Changing a minibinder against a DUF1311 domain-containing protein

The target is a DUF1311 domain-containing protein from Pseudomonadota: MRHGFLCAVATLPWLVSPAAAQSIPRYEVTAYCQQVADVSGGSSMIYNGCMKMEQEAYDTLKTSWPGIPSRMRTYCDDVGKVSGGSYSILKGCLDMESDAAANKQEFKY

The starting minibinder is: MSEILKELKEIYRRLYRLLPDEFKEKIDKKLNKKESEDVLSPESIKEIIITFITYILIYRKNFSDDDVKEGNQLLVKLAIILLKLEKEED

The two are predicted to dock like this:
Amino acid sequence: MRHGFLCAVATLPWLVSPAAAQSIPRYEVTAYCQQVADVSGGSSMIYNGCMKMEQEAYDTLKTSWPGIPSRMRTYCDDVGKVSGGSYSILKGCLDMESDAAANKQEFKY
Amino acid sequence: MSEILKELKEIYRRLYRLLPDEFKEKIDKKLNKKESEDVLSPESIKEIIITFITYILIYRKNFSDDDVKEGNQLLVKLAIILLKLEKEED
């Protein structure tokens, strides 16, 4: 339902060509971290901690993003967006998918 | 639907183990009220995700790195459940 919303970020073809978002998706991190802070009554310490955690995840993903398979990027983008747009959730999804891919179950006949 | 409810209850139980005592009452209230339709509501799942992130941020020094890793995995599982529920809404 919101997959097409990413078009505003992917419209700069002078840098990248593929239809899949070559750049990391853009989330509304400030709004997400304000939601997190609101649980504690709007704490600035919690907001800043949330923003730091999101920034660390974003910085890691920005470097690794081009090397992530397109199917994983699309699936985990959906997962990261569903709770309001968290790069920490996006990264956690990718880490879990990568671990599963490295440890695929074998069937025995 | 009962498979999603079983998974959600297991996630809540594991979150319960990670929480300091002062926040366990919040989870007990949600679990007691979540024996029915409310456990599966997108709003309830979003609230738990946001609440758990807040607990990690407040009490980060009380969590081991392994506990933070487990907490993050549980949050991803909640987000996956939320995504499934929203896809069932036409």

All structures and binding effects described here are computed, not measured.

1. The first candidate combines K26Q, I58L and A79L. In the binder, Lys26 on helix 2 has no stable target contact, Ile58 on helix 3 rests against the target's Ile46, and Ala79 on helix 4 grazes the target's Val79, Val82 and Ile89. The modelled interface deteriorates sharply. No reliable bound arrangement emerges, so crowding by the larger side chain at position 79 is only a possibility.

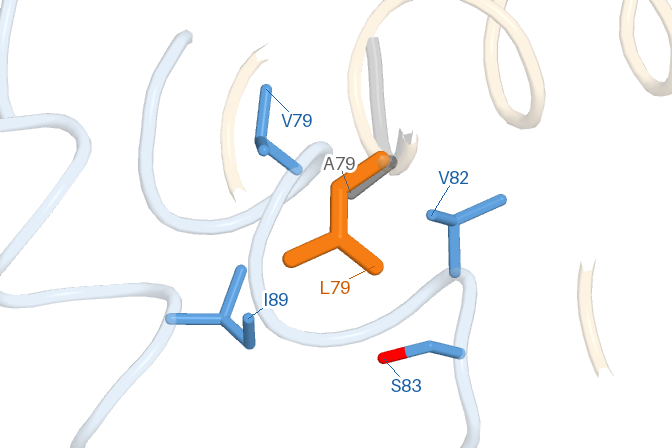
A79L is overlaid on the earlier design's pose, with the old side chain gray, the new one orange, and target Val79, Val82, Ser83 and Ile89 blue. Each close-up shows one of several predicted models, with close polar atoms joined by dashes; the text counts only contacts that most of the models share.

2. T51V, L57A, L83F and E89I are tried on the starting design. Binder Thr51 brushes target Val39, Leu57 covers target Gly49 and Cys50, Leu83 meets target Asp78 and Val82, and Glu89 has no lasting partner. The candidate is predicted to bind worse. Its placement is uncertain, but alanine at 57 may be too short to cover the surface beside the target's glycine.

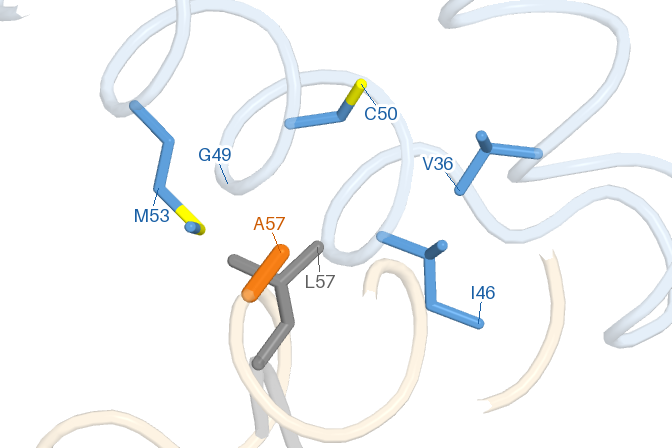
L57A is shown with target Ile46, Gly49, Cys50 and Met53.

3. T54N alters a helix 3 threonine that hydrogen-bonds to the backbone of target Val36 and leans on target Val39. The modelled interface improves greatly, making this the best design so far. Asparagine keeps both interactions and adds a hydrogen bond to target Ser40. Its amide reaches farther than threonine's hydroxyl and can both donate and accept, which probably lets it serve both polar partners.

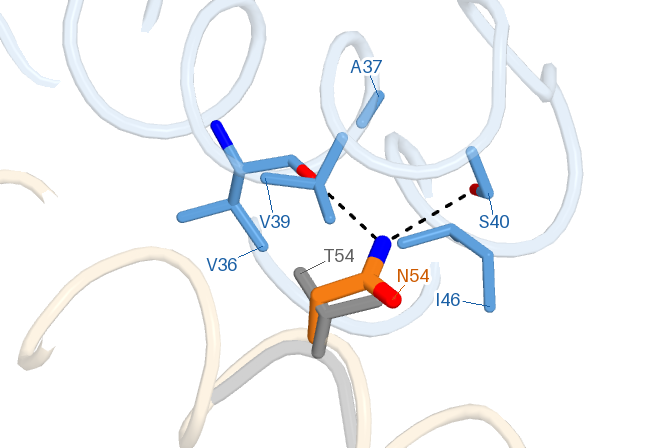
T54N is shown with target Val36, Val39 and Ser40.

4. With Asn54 carried forward, this candidate adds I50Q, L83M and E86P. Binder Ile50 lies against target Tyr32, Gln35 and Val36, Leu83 against target Asp78 and Val82, and Glu86 against that same valine. The combination is predicted to be harmful. Methionine reaches more of the target, but proline loses contact and glutamine trades its packing for a hydrogen bond to target Gln35. Lost nonpolar contact, or proline's disturbance of helix 4, could be responsible.

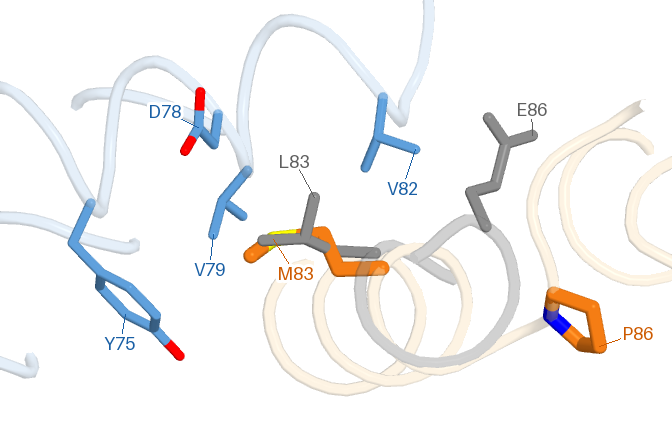
L83M and E86P are shown with target Tyr75, Asp78, Val79 and Val82.

5. Next come N54Y, L75A and E86L. Binder Asn54 bonds to target Val36 and Ser40, Leu75 skims target Ile89, and Glu86 touches target Val82. The modelled interface deteriorates. Tyrosine lies against target Val39, Ser40 and Ile46 without either hydrogen bond, a plausible cause of the decline, although the other changes may contribute.

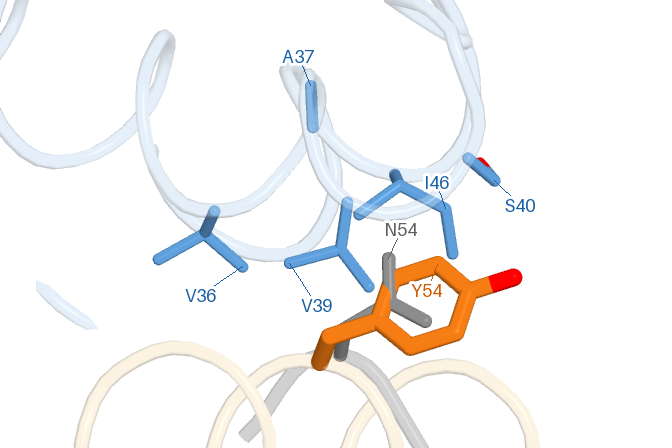
N54Y is shown with target Val36, Val39, Ser40 and Ile46.

6. L82F enlarges a helix 4 leucine that sits against target Val82. The change is predicted to be harmless, but brings no clear gain and is not kept. Phenylalanine meets the same valine, suggesting that there is room for a ring here but little extra surface for it to bury.

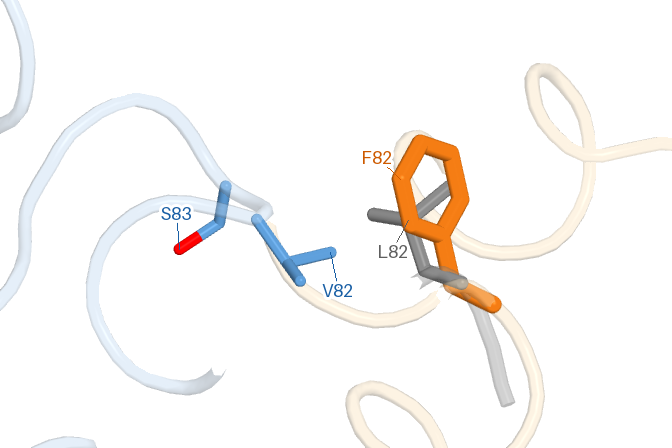
L82F is shown with target Val82 and Ser83.

7. A79Y replaces the small binder alanine in light contact with target Val79, Val82, Ser83 and Ile89. This candidate is predicted to bind far worse. Tyrosine presses against target Val82, Ser83 and Ile89, while on helix 3 binder Ile50 loses target Tyr32 and Gln35, and binder Ile53 loses target Met53. The ring probably acts as a wedge, gaining local contact while unseating the neighbouring helix.

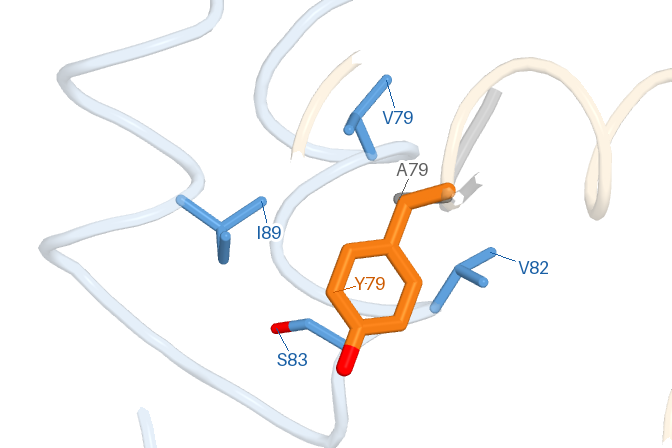
A79Y is shown with target Val79, Val82, Ser83 and Ile89.

8. I49T, I80W and L82I arrive together. Binder Ile49 just reaches target Ser83, Ile80 rests on target Val79, and Leu82 on target Val82. The modelled interface deteriorates markedly. Tryptophan extends to target Tyr75 and Met96, yet helix 3 gives up contacts with target Tyr32 and Gly49. Bulk on helix 4 may again be shifting the binder, though that effect is not isolated.

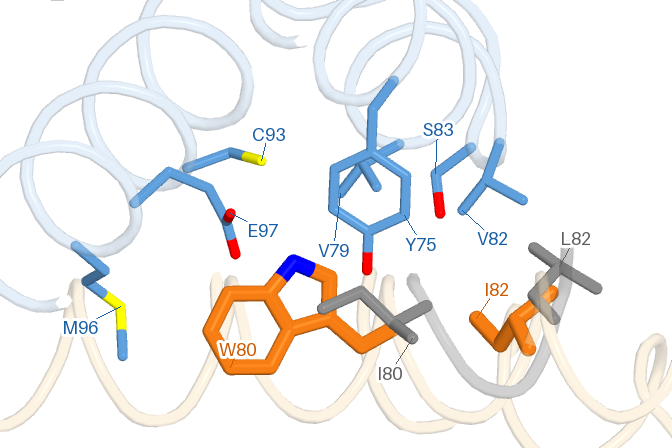
I80W and L82I are shown with target Tyr75, Val79, Val82 and Met96.

9. This candidate carries N54W, Q73V and I80F. Binder Asn54 bridges target Val36 and Ser40, Gln73 lies along target Met96, and Ile80 contacts target Val79. The set is predicted to be very harmful, and the complex cannot be modelled with confidence. Losing the amide at 54 while introducing large rings on both helices is a possible explanation.

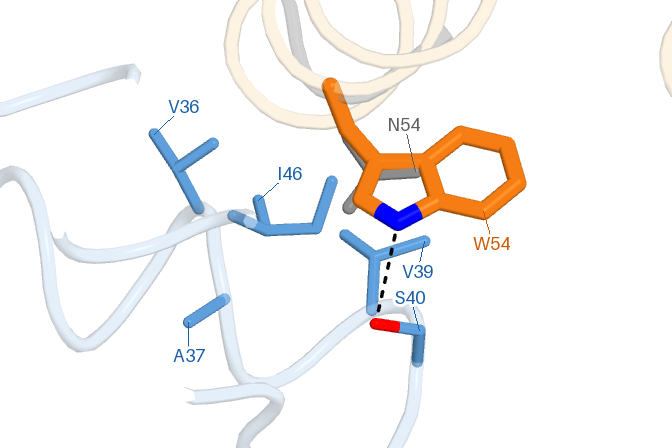
N54W is shown with target Val36, Val39, Ser40 and Ile46.

10. The changes are L57F, V76S, A79R and L82Y. Binder Leu57 covers target Ile46, Gly49 and Cys50, while Val76 nestles among target Ile89, Gly92, Cys93 and Met96. Binder Ala79 and Leu82 both border target Val82. Predicted binding is much worse. With no dependable structure the cause stays open, but added bulk at 57 and 79 and lost nonpolar surface at 76 could all matter.

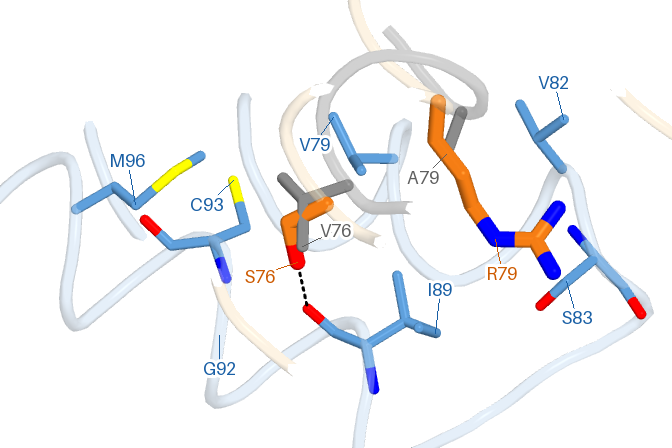
V76S and A79R are shown with target Val79, Val82, Ile89, Gly92 and Met96.

11. I53T, L57I and E86K follow. Binder Ile53 touches target Val36 and Met53, Leu57 spans target Ile46, Gly49 and Cys50, and Glu86 meets target Val82. The modelled interface improves, and all three changes enter the best design so far. Threonine keeps only target Val36, while the new isoleucine takes over target Met53. Binder Lys46, Ile49 and Leu82 also settle against target Ser83. The reshaped helix 3 may seat more closely, though no single change can be credited.

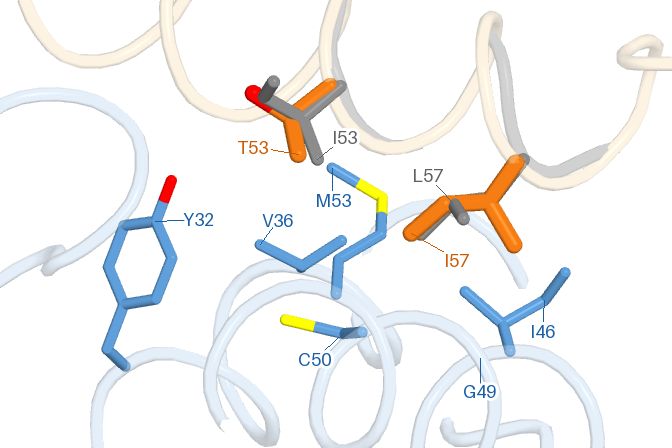
L57I and I53T are shown with target Val36, Ile46, Gly49, Cys50 and Met53.

12. I49N, Q73W, I80Y and L82N are made on this new background. The old side chains touch the target at Ser83, at Met96, at Val79, and at Val82 and Ser83, respectively. Together the changes are predicted to be harmful. Binder Asn49 gains hydrogen bonds to target Tyr32 and Ser83, and Tyr80 to target Glu97, while binder Asn82 nearly loses contact. The new bonds may not repay the cost of stripping water from polar groups.

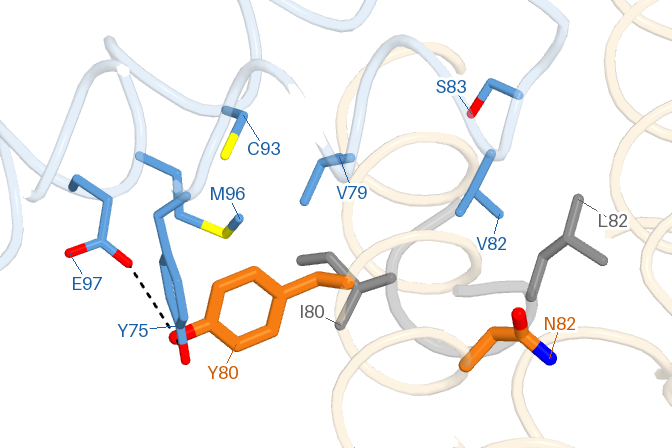
I80Y and L82N are shown with target Tyr75, Val79, Val82, Met96 and Glu97.

13. This candidate joins I50L, D65K, L82I and K84R. Binder Ile50 contacts target Tyr32, Gln35 and Val36, and Leu82 contacts target Val82 and Ser83; binder Asp65 and Lys84 have no consistent partners. Predicted binding is essentially unchanged, and nothing is kept. Leucine preserves the contacts at 50 and isoleucine retains target Val82, as might be expected of swaps between similar side chains.

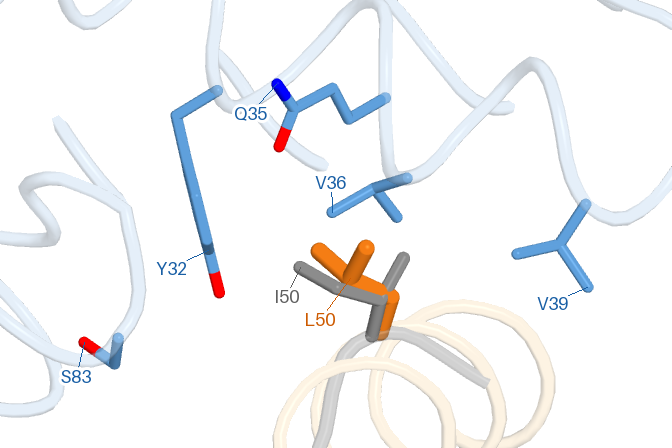
I50L is shown with target Tyr32, Gln35 and Val36.

14. I50L is now tried alone, at the isoleucine facing target Tyr32, Gln35 and Val36. The modelled interface holds level, so the best design so far stays. Leucine keeps the same neighbours and appears interchangeable with isoleucine. Contacts gained elsewhere, including a hydrogen bond from binder Lys46 to target Gln35, bring no evident benefit.

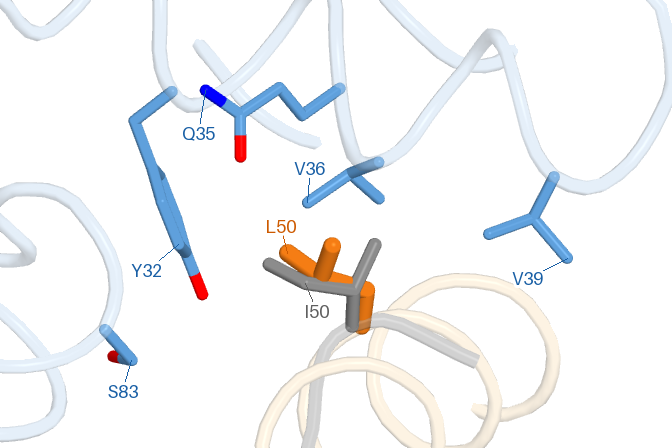
I50L is shown with target Tyr32, Gln35, Val36 and Val39.

15. I49L, I50R, V76L and I80V span both contacting helices. Binder Ile49 meets target Ser83, Ile50 the patch around target Gln35, Val76 the surface around target Gly92, and Ile80 target Val79. The candidate is predicted to bind worse. Arginine bonds to target Gln35 but abandons target Tyr32 and Val36. Binder Leu76 loses target Ile89, and binder Gln73 and Lys77 leave target Met96, suggesting that the longer side chain lifts this part of helix 4.

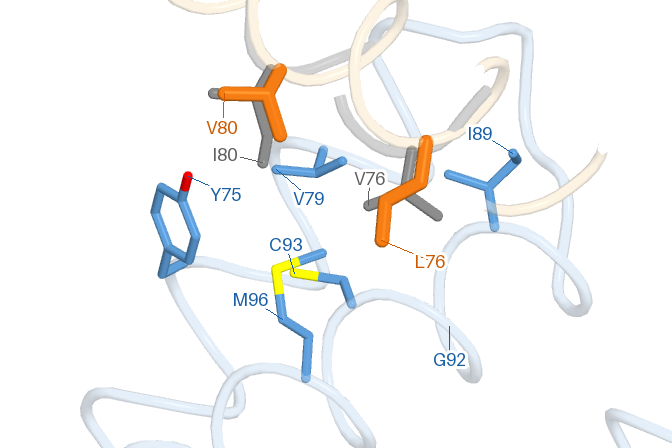
V76L and I80V are shown with target Val79, Ile89, Gly92, Cys93 and Met96.

16. I50W, T53F and N54I all fall on helix 3. Each old residue contacts target Val36, and Asn54 also bonds to target Ser40. The modelled interface deteriorates. The rings spread over more of the target, with phenylalanine reaching its Ser88 and Ile89, but isoleucine cannot make asparagine's side-chain hydrogen bonds, and binder Val76 loses target Ile89. Those losses may outweigh the broader packing.

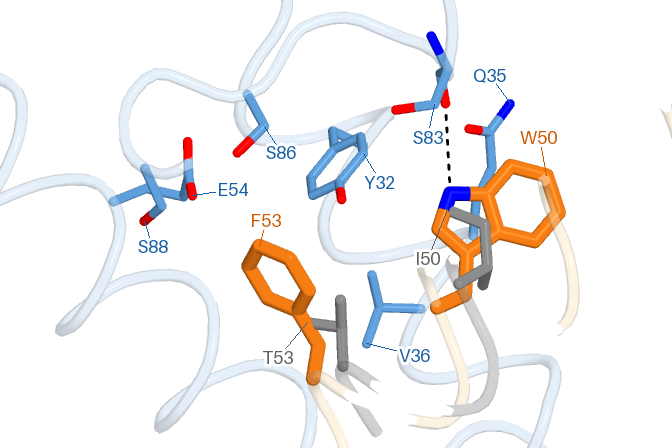
I50W and T53F are shown with target Tyr32, Gln35, Val36, Ser83 and Ser88.

17. I58V shortens the binder isoleucine lying against target Ile46. It is predicted to be harmless, without enough benefit to be adopted. Valine maintains the contact, so the extra carbon of isoleucine seems to contribute little.

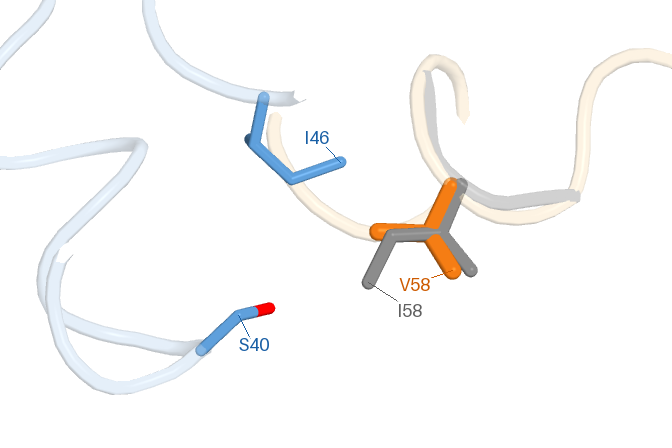
I58V is shown with target Ser40 and Ile46.

18. S44G, I49F, I50L and A79N are combined. Binder Ser44 has no regular partner, Ile49 touches target Ser83, Ile50 meets target Tyr32, Gln35 and Val36, and Ala79 grazes target Val79, Val82 and Ile89. The set is predicted to be helpful and gives the new best design so far. Phenylalanine spans target Tyr32, Ser83 and Ile89, covering the tyrosine that position 50 releases. Asparagine fits against target Val82 and Ile89 and hydrogen-bonds to target Ser83. Since I50L alone is neutral, the changes at 49 and 79 are plausible contributors, but neither is tested separately.

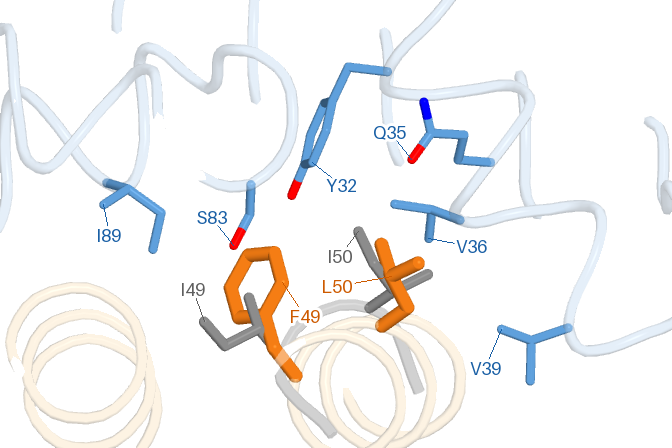
I50L and I49F are shown with target Tyr32, Gln35, Val36, Ser83 and Ile89.

19. V76T puts a hydroxyl in place of a methyl on the binder valine among target Ile89, Gly92, Cys93 and Met96. Predicted binding stays about the same, and valine is retained. Threonine loses target Ile89 but keeps the rest, while binder Asn72 bonds to the backbone of target Ser88. Its valine-like shape probably explains the tolerance.

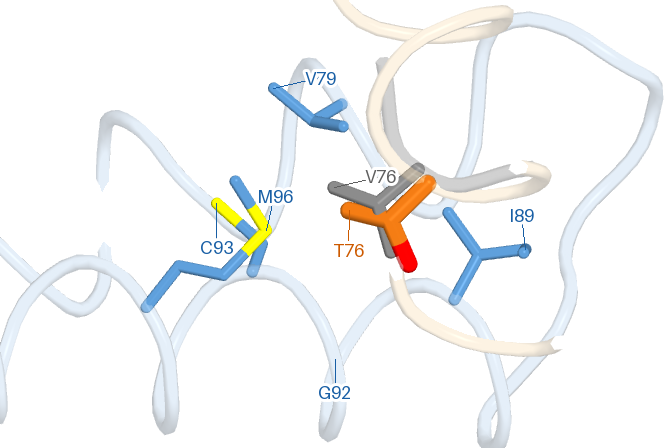
V76T is shown with target Ile89, Gly92, Cys93 and Met96.

The best design overall is candidate 18, which carries S44G, I49F, I50L, I53T, T54N, L57I, A79N and E86K. It has a confidently modelled interface and is predicted to bind far better than the starting design.

Its sequence is: MSEILKELKEIYRRLYRLLPDEFKEKIDKKLNKKESEDVLSPEGIKEIFLTFTNYIIIYRKNFSDDDVKEGNQLLVKLNIILLKLKKEED

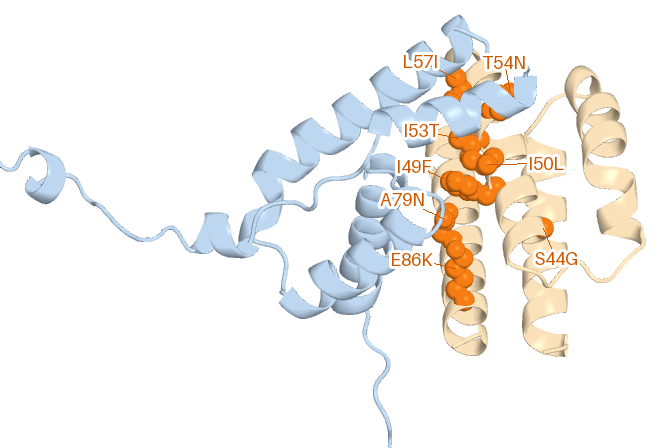
The final complex is shown with the target pale blue, the binder pale orange, and side chains that differ from the start as orange spheres.

Against this target, the predictions favor a binder that seats helices 3 and 4 together, with moderately sized nonpolar side chains around well-placed hydrogen bonds. The clearest preference is asparagine at binder position 54, linking the backbone of target Val36 with target Ser40. Elsewhere on helix 3, they favor leucine or isoleucine at 50 against target Gln35 and Val36, and isoleucine or valine at 58 against target Ile46. Phenylalanine at 49 beside target Tyr32, threonine at 53, and isoleucine at 57 over target Gly49 and Met53 are supported only as parts of combinations.

On helix 4, the predictions favor a compact branched residue at 76, valine or threonine, facing target Gly92, and a modest one at 79, where asparagine can reach target Ser83. Binder Gln73 and Lys77 rest on target Met96, while binder Ile80, Leu82 and Leu83 cover target Val79 and Val82, with position 82 accepting other nonpolar shapes.

The predictions disfavor bulk at 79, most directly tyrosine. Candidates that replace binder Asn54, put a ring at 80 or place a long polar side chain at 50 also fare worse, though always alongside other changes. Extra contacts from a single residue are a poor guide when they cost the neighbouring helix its fit.